The starting design is a 72-residue minibinder that rests its first two helices, and the loop between them, against a tetratricopeptide repeat protein from Helicobacter pylori.

Target sequence: MAEPNPKELFNLGMQSYDKQDFSKARKYFEKACDLNNGGGCSFLGDLYRSGDGVKQDLKKAAQFYSKACELKEGLGCKGLGELYYYGEGVKKDFKKALALLEKACDLKYGGGVWCFRDAV

Starting binder sequence: PSEATKRVNRIFSVALSEDDGVPEFLRVAFQEIKKLMGGNEAFDVEKQVKIFKADPKKGPETATEAYLKYEQ

Nothing here comes from measurement; every structure and every effect on binding is predicted.

On the binder's first helix, R7 and R10 form salt bridges with target E102 and D106 respectively, while V14 lies against target L98, L101 and E102. On the second helix, E24, F25, V28 and E32 cover a largely hydrophobic target patch made of Y85, F94, K95 and L98. Throughout, residues numbered up to 72 are the binder's, and higher numbers are the target's. Each mutant is made from, and compared with, the best design so far, called the template.

Q: R10 touches target C105 and pairs with D106, while F25 sits against Y85, F94 and L98. How would you characterise the impact of R10H with F25Y on the bound state?

A: The bound state is predicted to be destabilised, so the template stays. The mutant cannot be placed reliably on the target. Histidine may be too short and too weakly charged to keep the salt bridge, and tyrosine brings a hydroxyl to a greasy patch, but their effects cannot be separated.

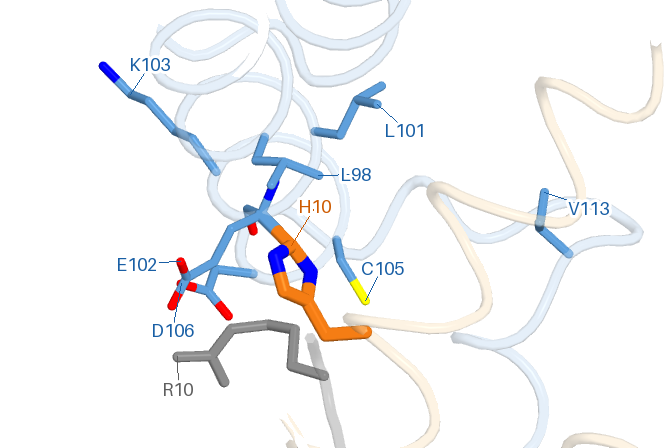
R10H near target E102, C105 and D106, with the old side chain in gray, the new one in orange and target residues in blue. In every panel, a dashed line is a polar contact in that particular model; the text goes by what most predictions agree on, which may be fewer bonds.

Q: E24, on the second helix, lies against target F94. Does the E24R mutant gain or lose affinity compared with the template?

A: It loses predicted affinity and is set aside. No dependable binding arrangement emerges, so the cause is uncertain; the longer side chain or the reversed charge may suit this spot poorly.

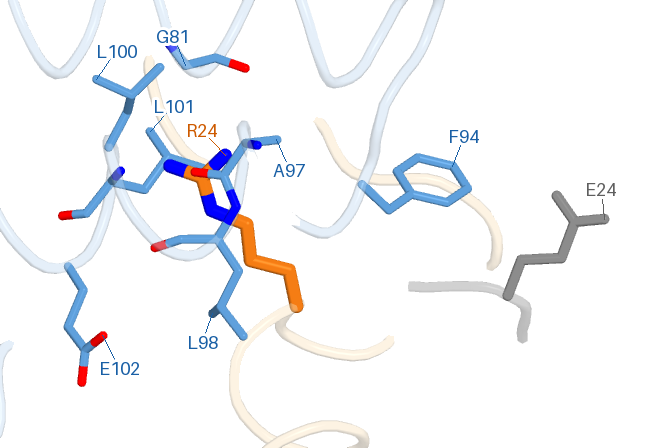
E24R overlaid on the template's pose, near target F94, A97 and L98.

Q: V28 contacts target F94, K95 and L98. In your view, is V28E a gain or a loss for binding?

A: Seemingly a loss, by prediction, so valine stays. The mutant's contacts are unresolved. Glutamate could in principle pair with K95, but burying a charge beside F94 and L98 probably costs more than that would return.

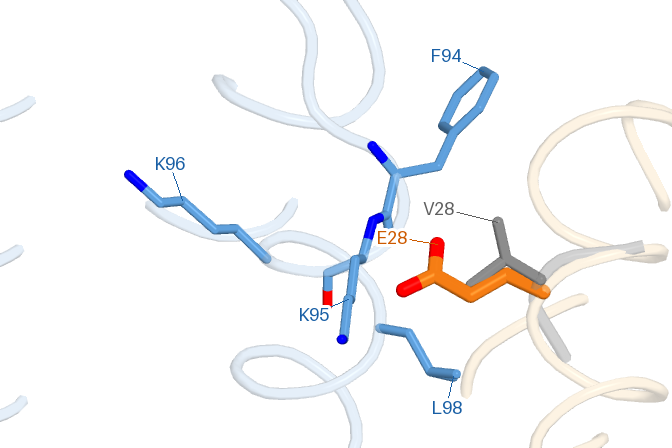
V28E overlaid on the template's pose, beside target F94, K95 and L98.

Q: F12, on the first helix, only grazes target W114. What is your call on F12L: keep, cut or indifferent?

A: Keep; predicted binding improves greatly, and this mutant becomes the template. L12 has no lasting contact with the target, and binder S13 loses its hydrogen bond to the backbone of C115. The contacts do not explain the gain, though leucine may let the helix settle more comfortably.

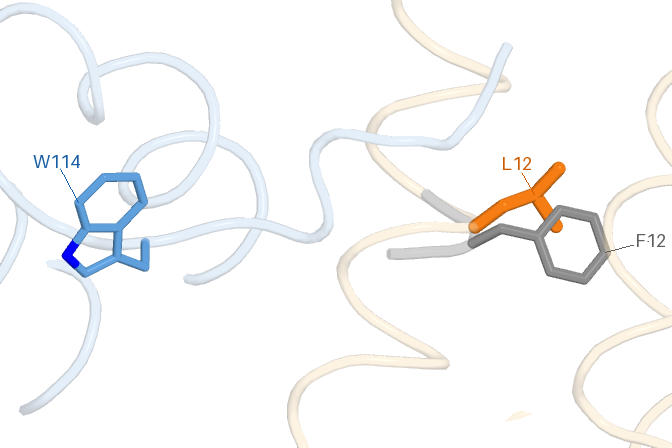
F12L beside target W114.

Q: R7 forms a salt bridge with target E102, and E24 rests on F94. Does R7N with E24V weaken or strengthen the association?

A: It sharply weakens the modelled association, and neither mutation is kept. There is no trustworthy pose to inspect. Short, neutral asparagine cannot form the salt bridge, and valine is a poorer helix former than glutamate, so either could contribute.

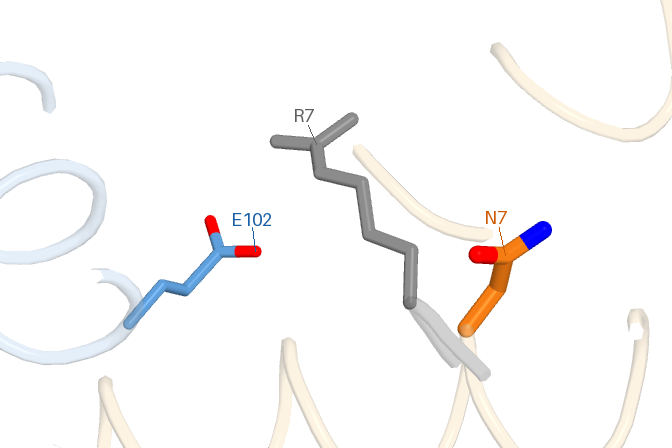
R7N overlaid on the template's pose, near target E102.

Q: E24 touches target F94, while K35 sits near the like charge of target K95. Would you keep the mutant combining E24D and K35Y, or drop it?

A: Drop it; computed binding suffers badly, and the binder's position becomes uncertain. Removing the repulsion looks helpful on paper, but the shorter aspartate may pack less well on F94 or loosen the helix, or the tyrosine may fit poorly.

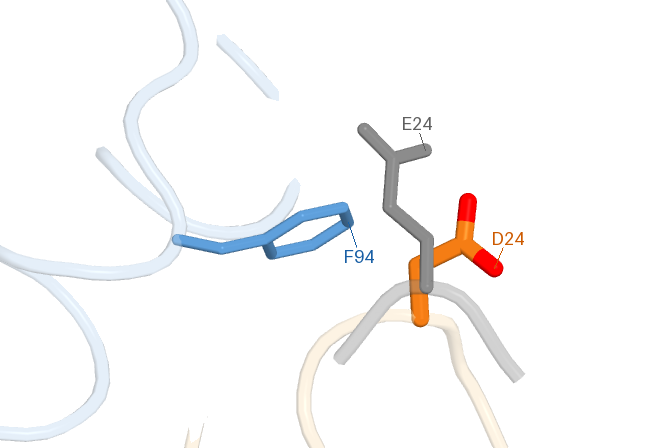
E24D overlaid on the template's pose, beside target F94.

Q: I11, on the first helix, leans against target E102. How would you characterise the impact of I11Y on the bound state?

A: The bound state is predicted to be strongly destabilised, so isoleucine stays. No clear placement is found. A plausible reading is that the long aromatic side chain lacks room where this helix meets the target.

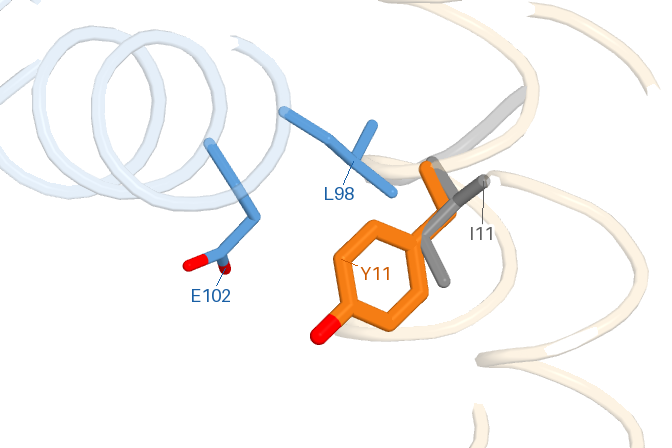
I11Y beside target L98 and E102.

Q: In the template, N9 on the first helix just brushes target A119 and V120. Explain whether N9L gains or loses affinity.

A: Neither; predicted affinity is about conserved, and the template is unchanged. L9 lightly touches target V113, and binder R10 picks up contact with E102. Position 9 seems too peripheral for a hydrophobic side chain to add much.

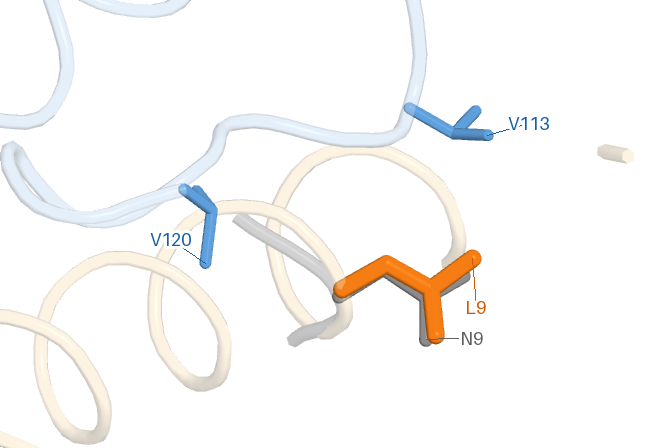
N9L near target V113 and V120.

Q: The ring of F25 nestles among target Y85, F94 and L98. Would you judge F25I a gain or a loss for binding?

A: Seemingly a large loss in the prediction, so phenylalanine stays. The mutant has no well-defined pose. Isoleucine is also hydrophobic, which suggests that this patch needs the reach and flat shape of the ring.

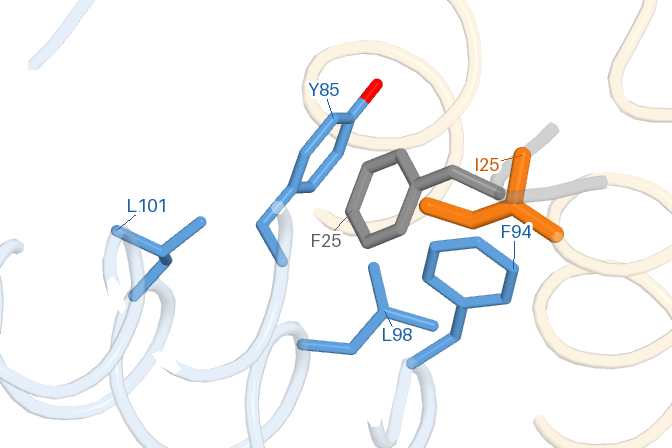
F25I among target Y85, F94, L98 and L101.

Q: V28 now sits against target F94 and K95. Give a call on V28W: keep, cut or indifferent?

A: Cut; expected binding is much worse. The new contacts cannot be read with confidence, but tryptophan is probably too bulky for the space valine fills and may push the second helix away.

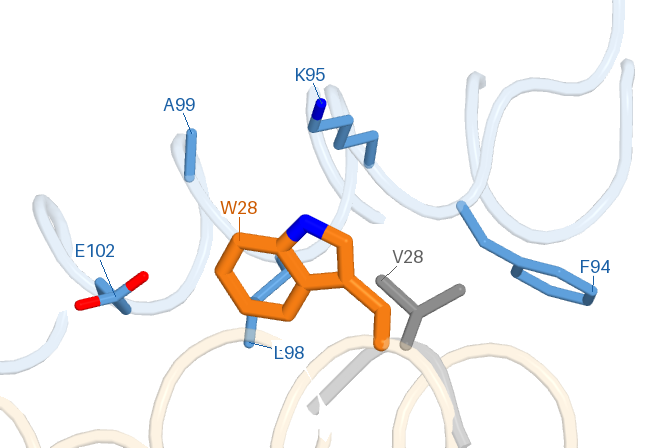
V28W overlaid on the template's pose, near target F94, K95 and L98.

Q: E24 and V28 both touch target F94, and V28 also meets K95. Does E24W with V28I weaken or strengthen the association?

A: It is predicted to weaken it greatly, and the template stands. No convincing complex results. Enlarging side chains one helical turn apart may crowd F94, although neither mutation can be singled out.

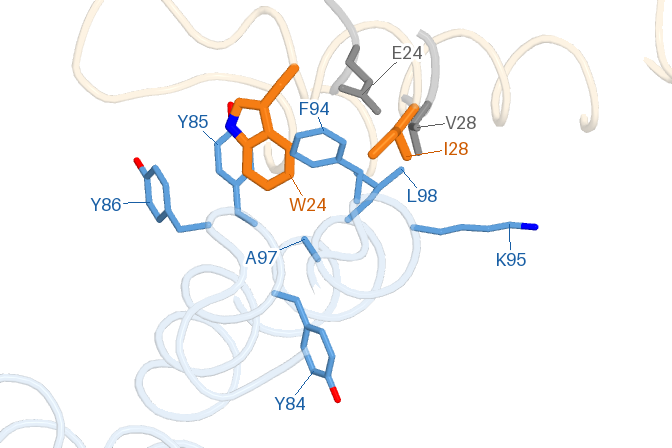
V28I and E24W overlaid on the template's pose, near target Y85, F94, K95 and L98.

Q: E32, further along the second helix, lies against target L98. Would you keep the E32D mutant or drop it?

A: Drop it; predicted binding suffers severely, with no reliable pose. Since the charge is unchanged, the missing methylene is the likely cause: aspartate may fall short of L98, and it supports a helix less well.

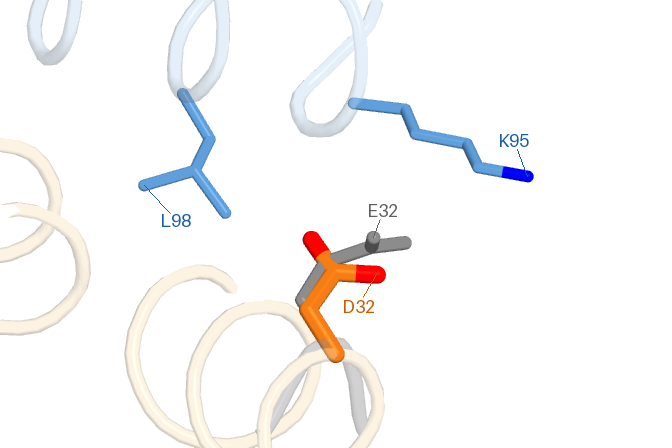
E32D overlaid on the template's pose, beside target K95 and L98.

Q: V22, in the loop before the second helix, touches target F94. How would you describe the effect of V22P on the bound state?

A: The modelled bound state is about as stable as before, so the template is retained. P22 keeps the contact with F94 and also meets Y85. The loop apparently accommodates proline without profiting from it.

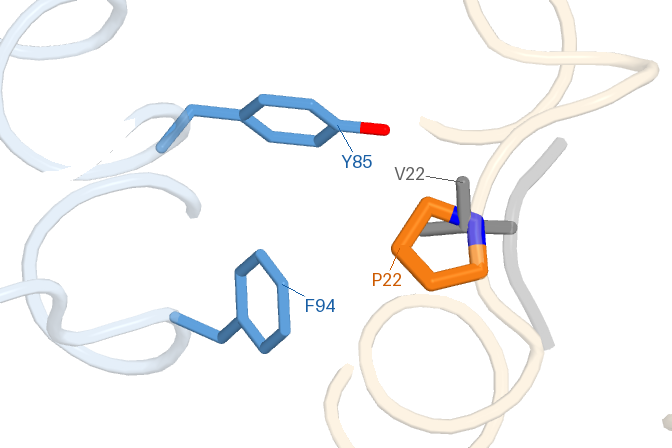
V22P beside target Y85 and F94.

Q: Loop residue D20 rests on target Y85 and hydrogen-bonds to it through its own backbone, while V28 meets F94 and K95. Does D20H with V28L gain or lose affinity?

A: It loses computed affinity and is not carried forward. H20 touches Y85 and L101 but lacks the hydrogen bond. L28 additionally reaches L98, which binder E32 no longer touches. Binder S13 gains contact with F116, and binder D19 comes near the like charge of target E82. The lost interactions and new repulsion may outweigh the added packing, with each mutation's share unknown.

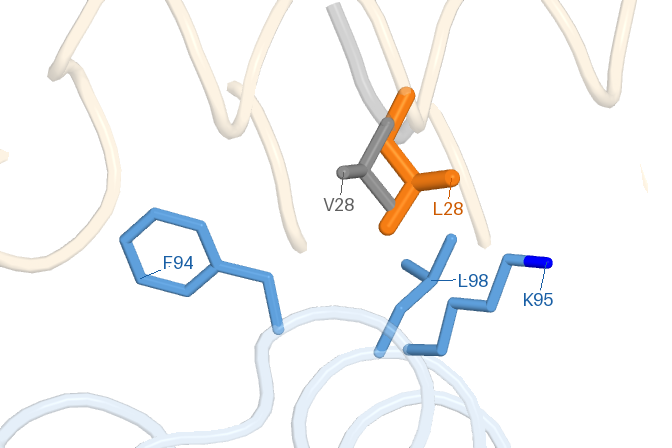
V28L beside target F94, K95 and L98.

Q: P60, in the fourth helix, has no consistent contact with the target. Is P60V a gain or a loss for binding, in your view?

A: Seemingly a gain, as predicted here, and this mutant becomes the template. V60 makes no consistent contact either, but binder R10 now lies against E102 and forms a salt bridge with it. The effect is presumably indirect: replacing proline may relax the helix and adjust how the binder sits.

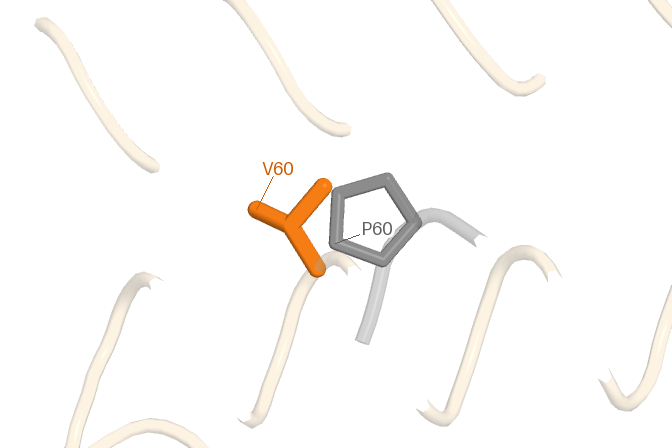
P60V, with no target residue close enough to be drawn.

Q: R7 pairs with target E102, and S17, on the same helix, rests against W114. What is your call on R7L with S17G: keep, cut or indifferent?

A: Cut; predicted binding worsens greatly. L7 makes no sustained contact, and G17 only skims R117. The R10 salt bridge to E102, the I11 contact with E102 and the V22 backbone hydrogen bond to Y85 all disappear, though binder K57 reaches V120. Lost charge pairing at E102 is a likely factor, and glycine may also loosen the helix.

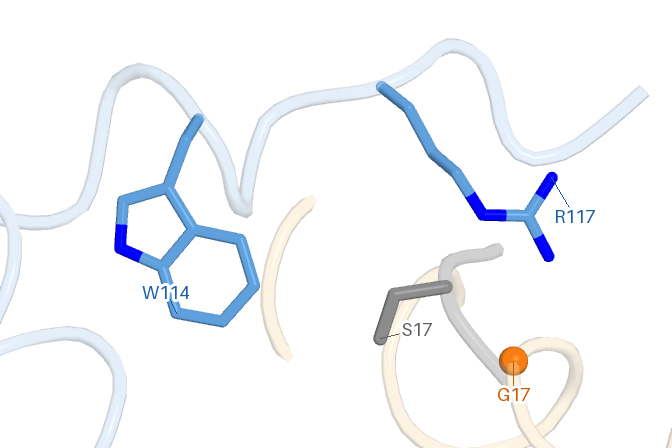
S17G near target W114 and R117.

Q: In the current template, N9 makes no persistent target contact. Does N9G weaken or strengthen the association?

A: It does neither to any clear degree in the prediction, so asparagine stays. G9 likewise stays free of lasting contact, while binder R7 gains packing against E102. This fits a position whose side chain contributes little.

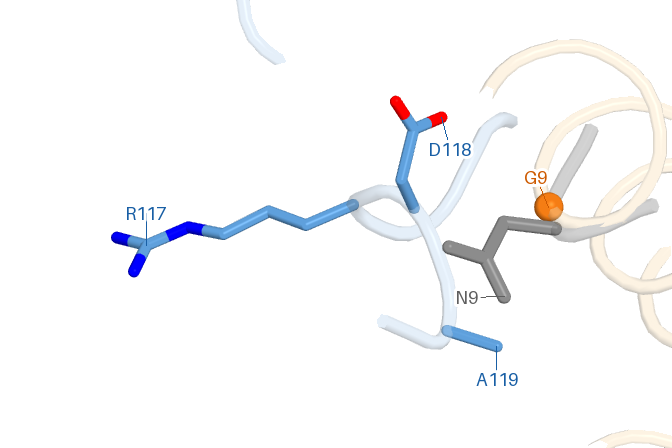
N9G near target R117, D118 and A119.

Q: In the loop, E18 only brushes target L101, while V22 touches F94 and hydrogen-bonds through its backbone to Y85. Would you keep E18I with V22A, or drop it?

A: Keep it; predicted binding improves, and both mutations enter the template. I18 rests against Y85. A22 keeps the backbone hydrogen bond but gives up F94, and binder F25 gains contact with A97. A hydrophobic residue beside Y85 may suit this surface better than an acid, and alanine may let the loop settle, but neither mutation is tested alone.

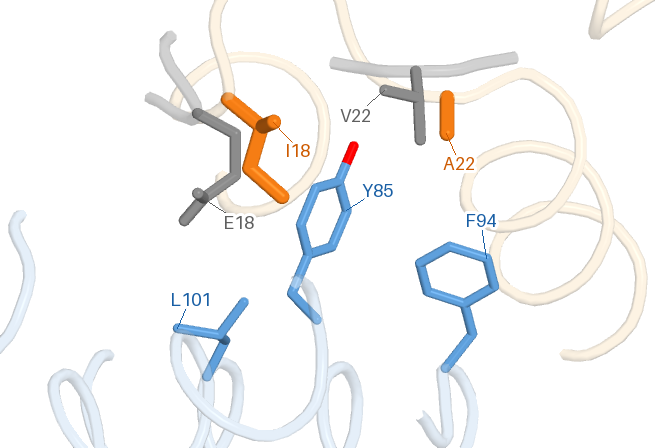
V22A and E18I near target Y85, F94 and L101.

The best design overall carries F12L, E18I, V22A and P60V, and is predicted to bind far better than the start, with a confidently modelled interface.

Final binder sequence: PSEATKRVNRILSVALSIDDGAPEFLRVAFQEIKKLMGGNEAFDVEKQVKIFKADPKKGVETATEAYLKYEQ

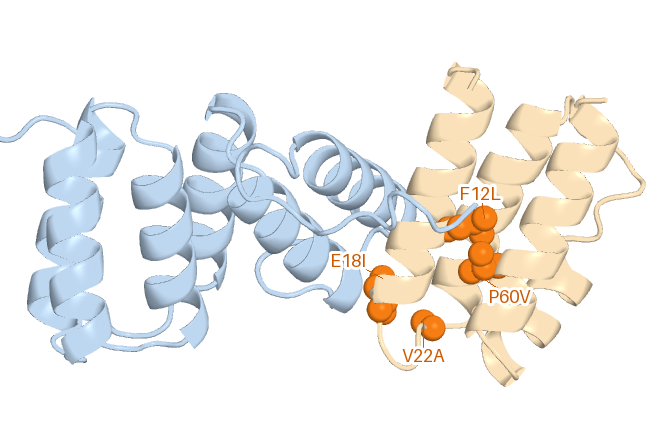
The whole final complex, with the target in pale blue, the binder in pale orange and the side chains that differ from the start as orange spheres.

The predictions favor a binder that fits closely over target Y85, F94 and L98. That means a phenylalanine ring at binder position 25, a compact valine at 28, and glutamates at 24 and 32 to lie against F94 and L98. In the loop, they favor hydrophobic I18 together with small A22, whose backbone hydrogen-bonds to Y85. On the first helix, they favor long, positive side chains at 7 and 10 facing target E102 and D106, with aliphatic I11 and V14 alongside, although the arginines are only changed in paired mutations and V14 is never varied.

Position 9 is tolerant, whereas leucine at 12 and valine at 60 improve predicted binding without steady contact, so positions off the interface deserve attention too. The changes to avoid are a negative charge or great bulk at 28, a large aromatic at 11, arginine at 24, a shorter acid at 32, loss of the ring at 25 and, probably, loss of either arginine on the first helix.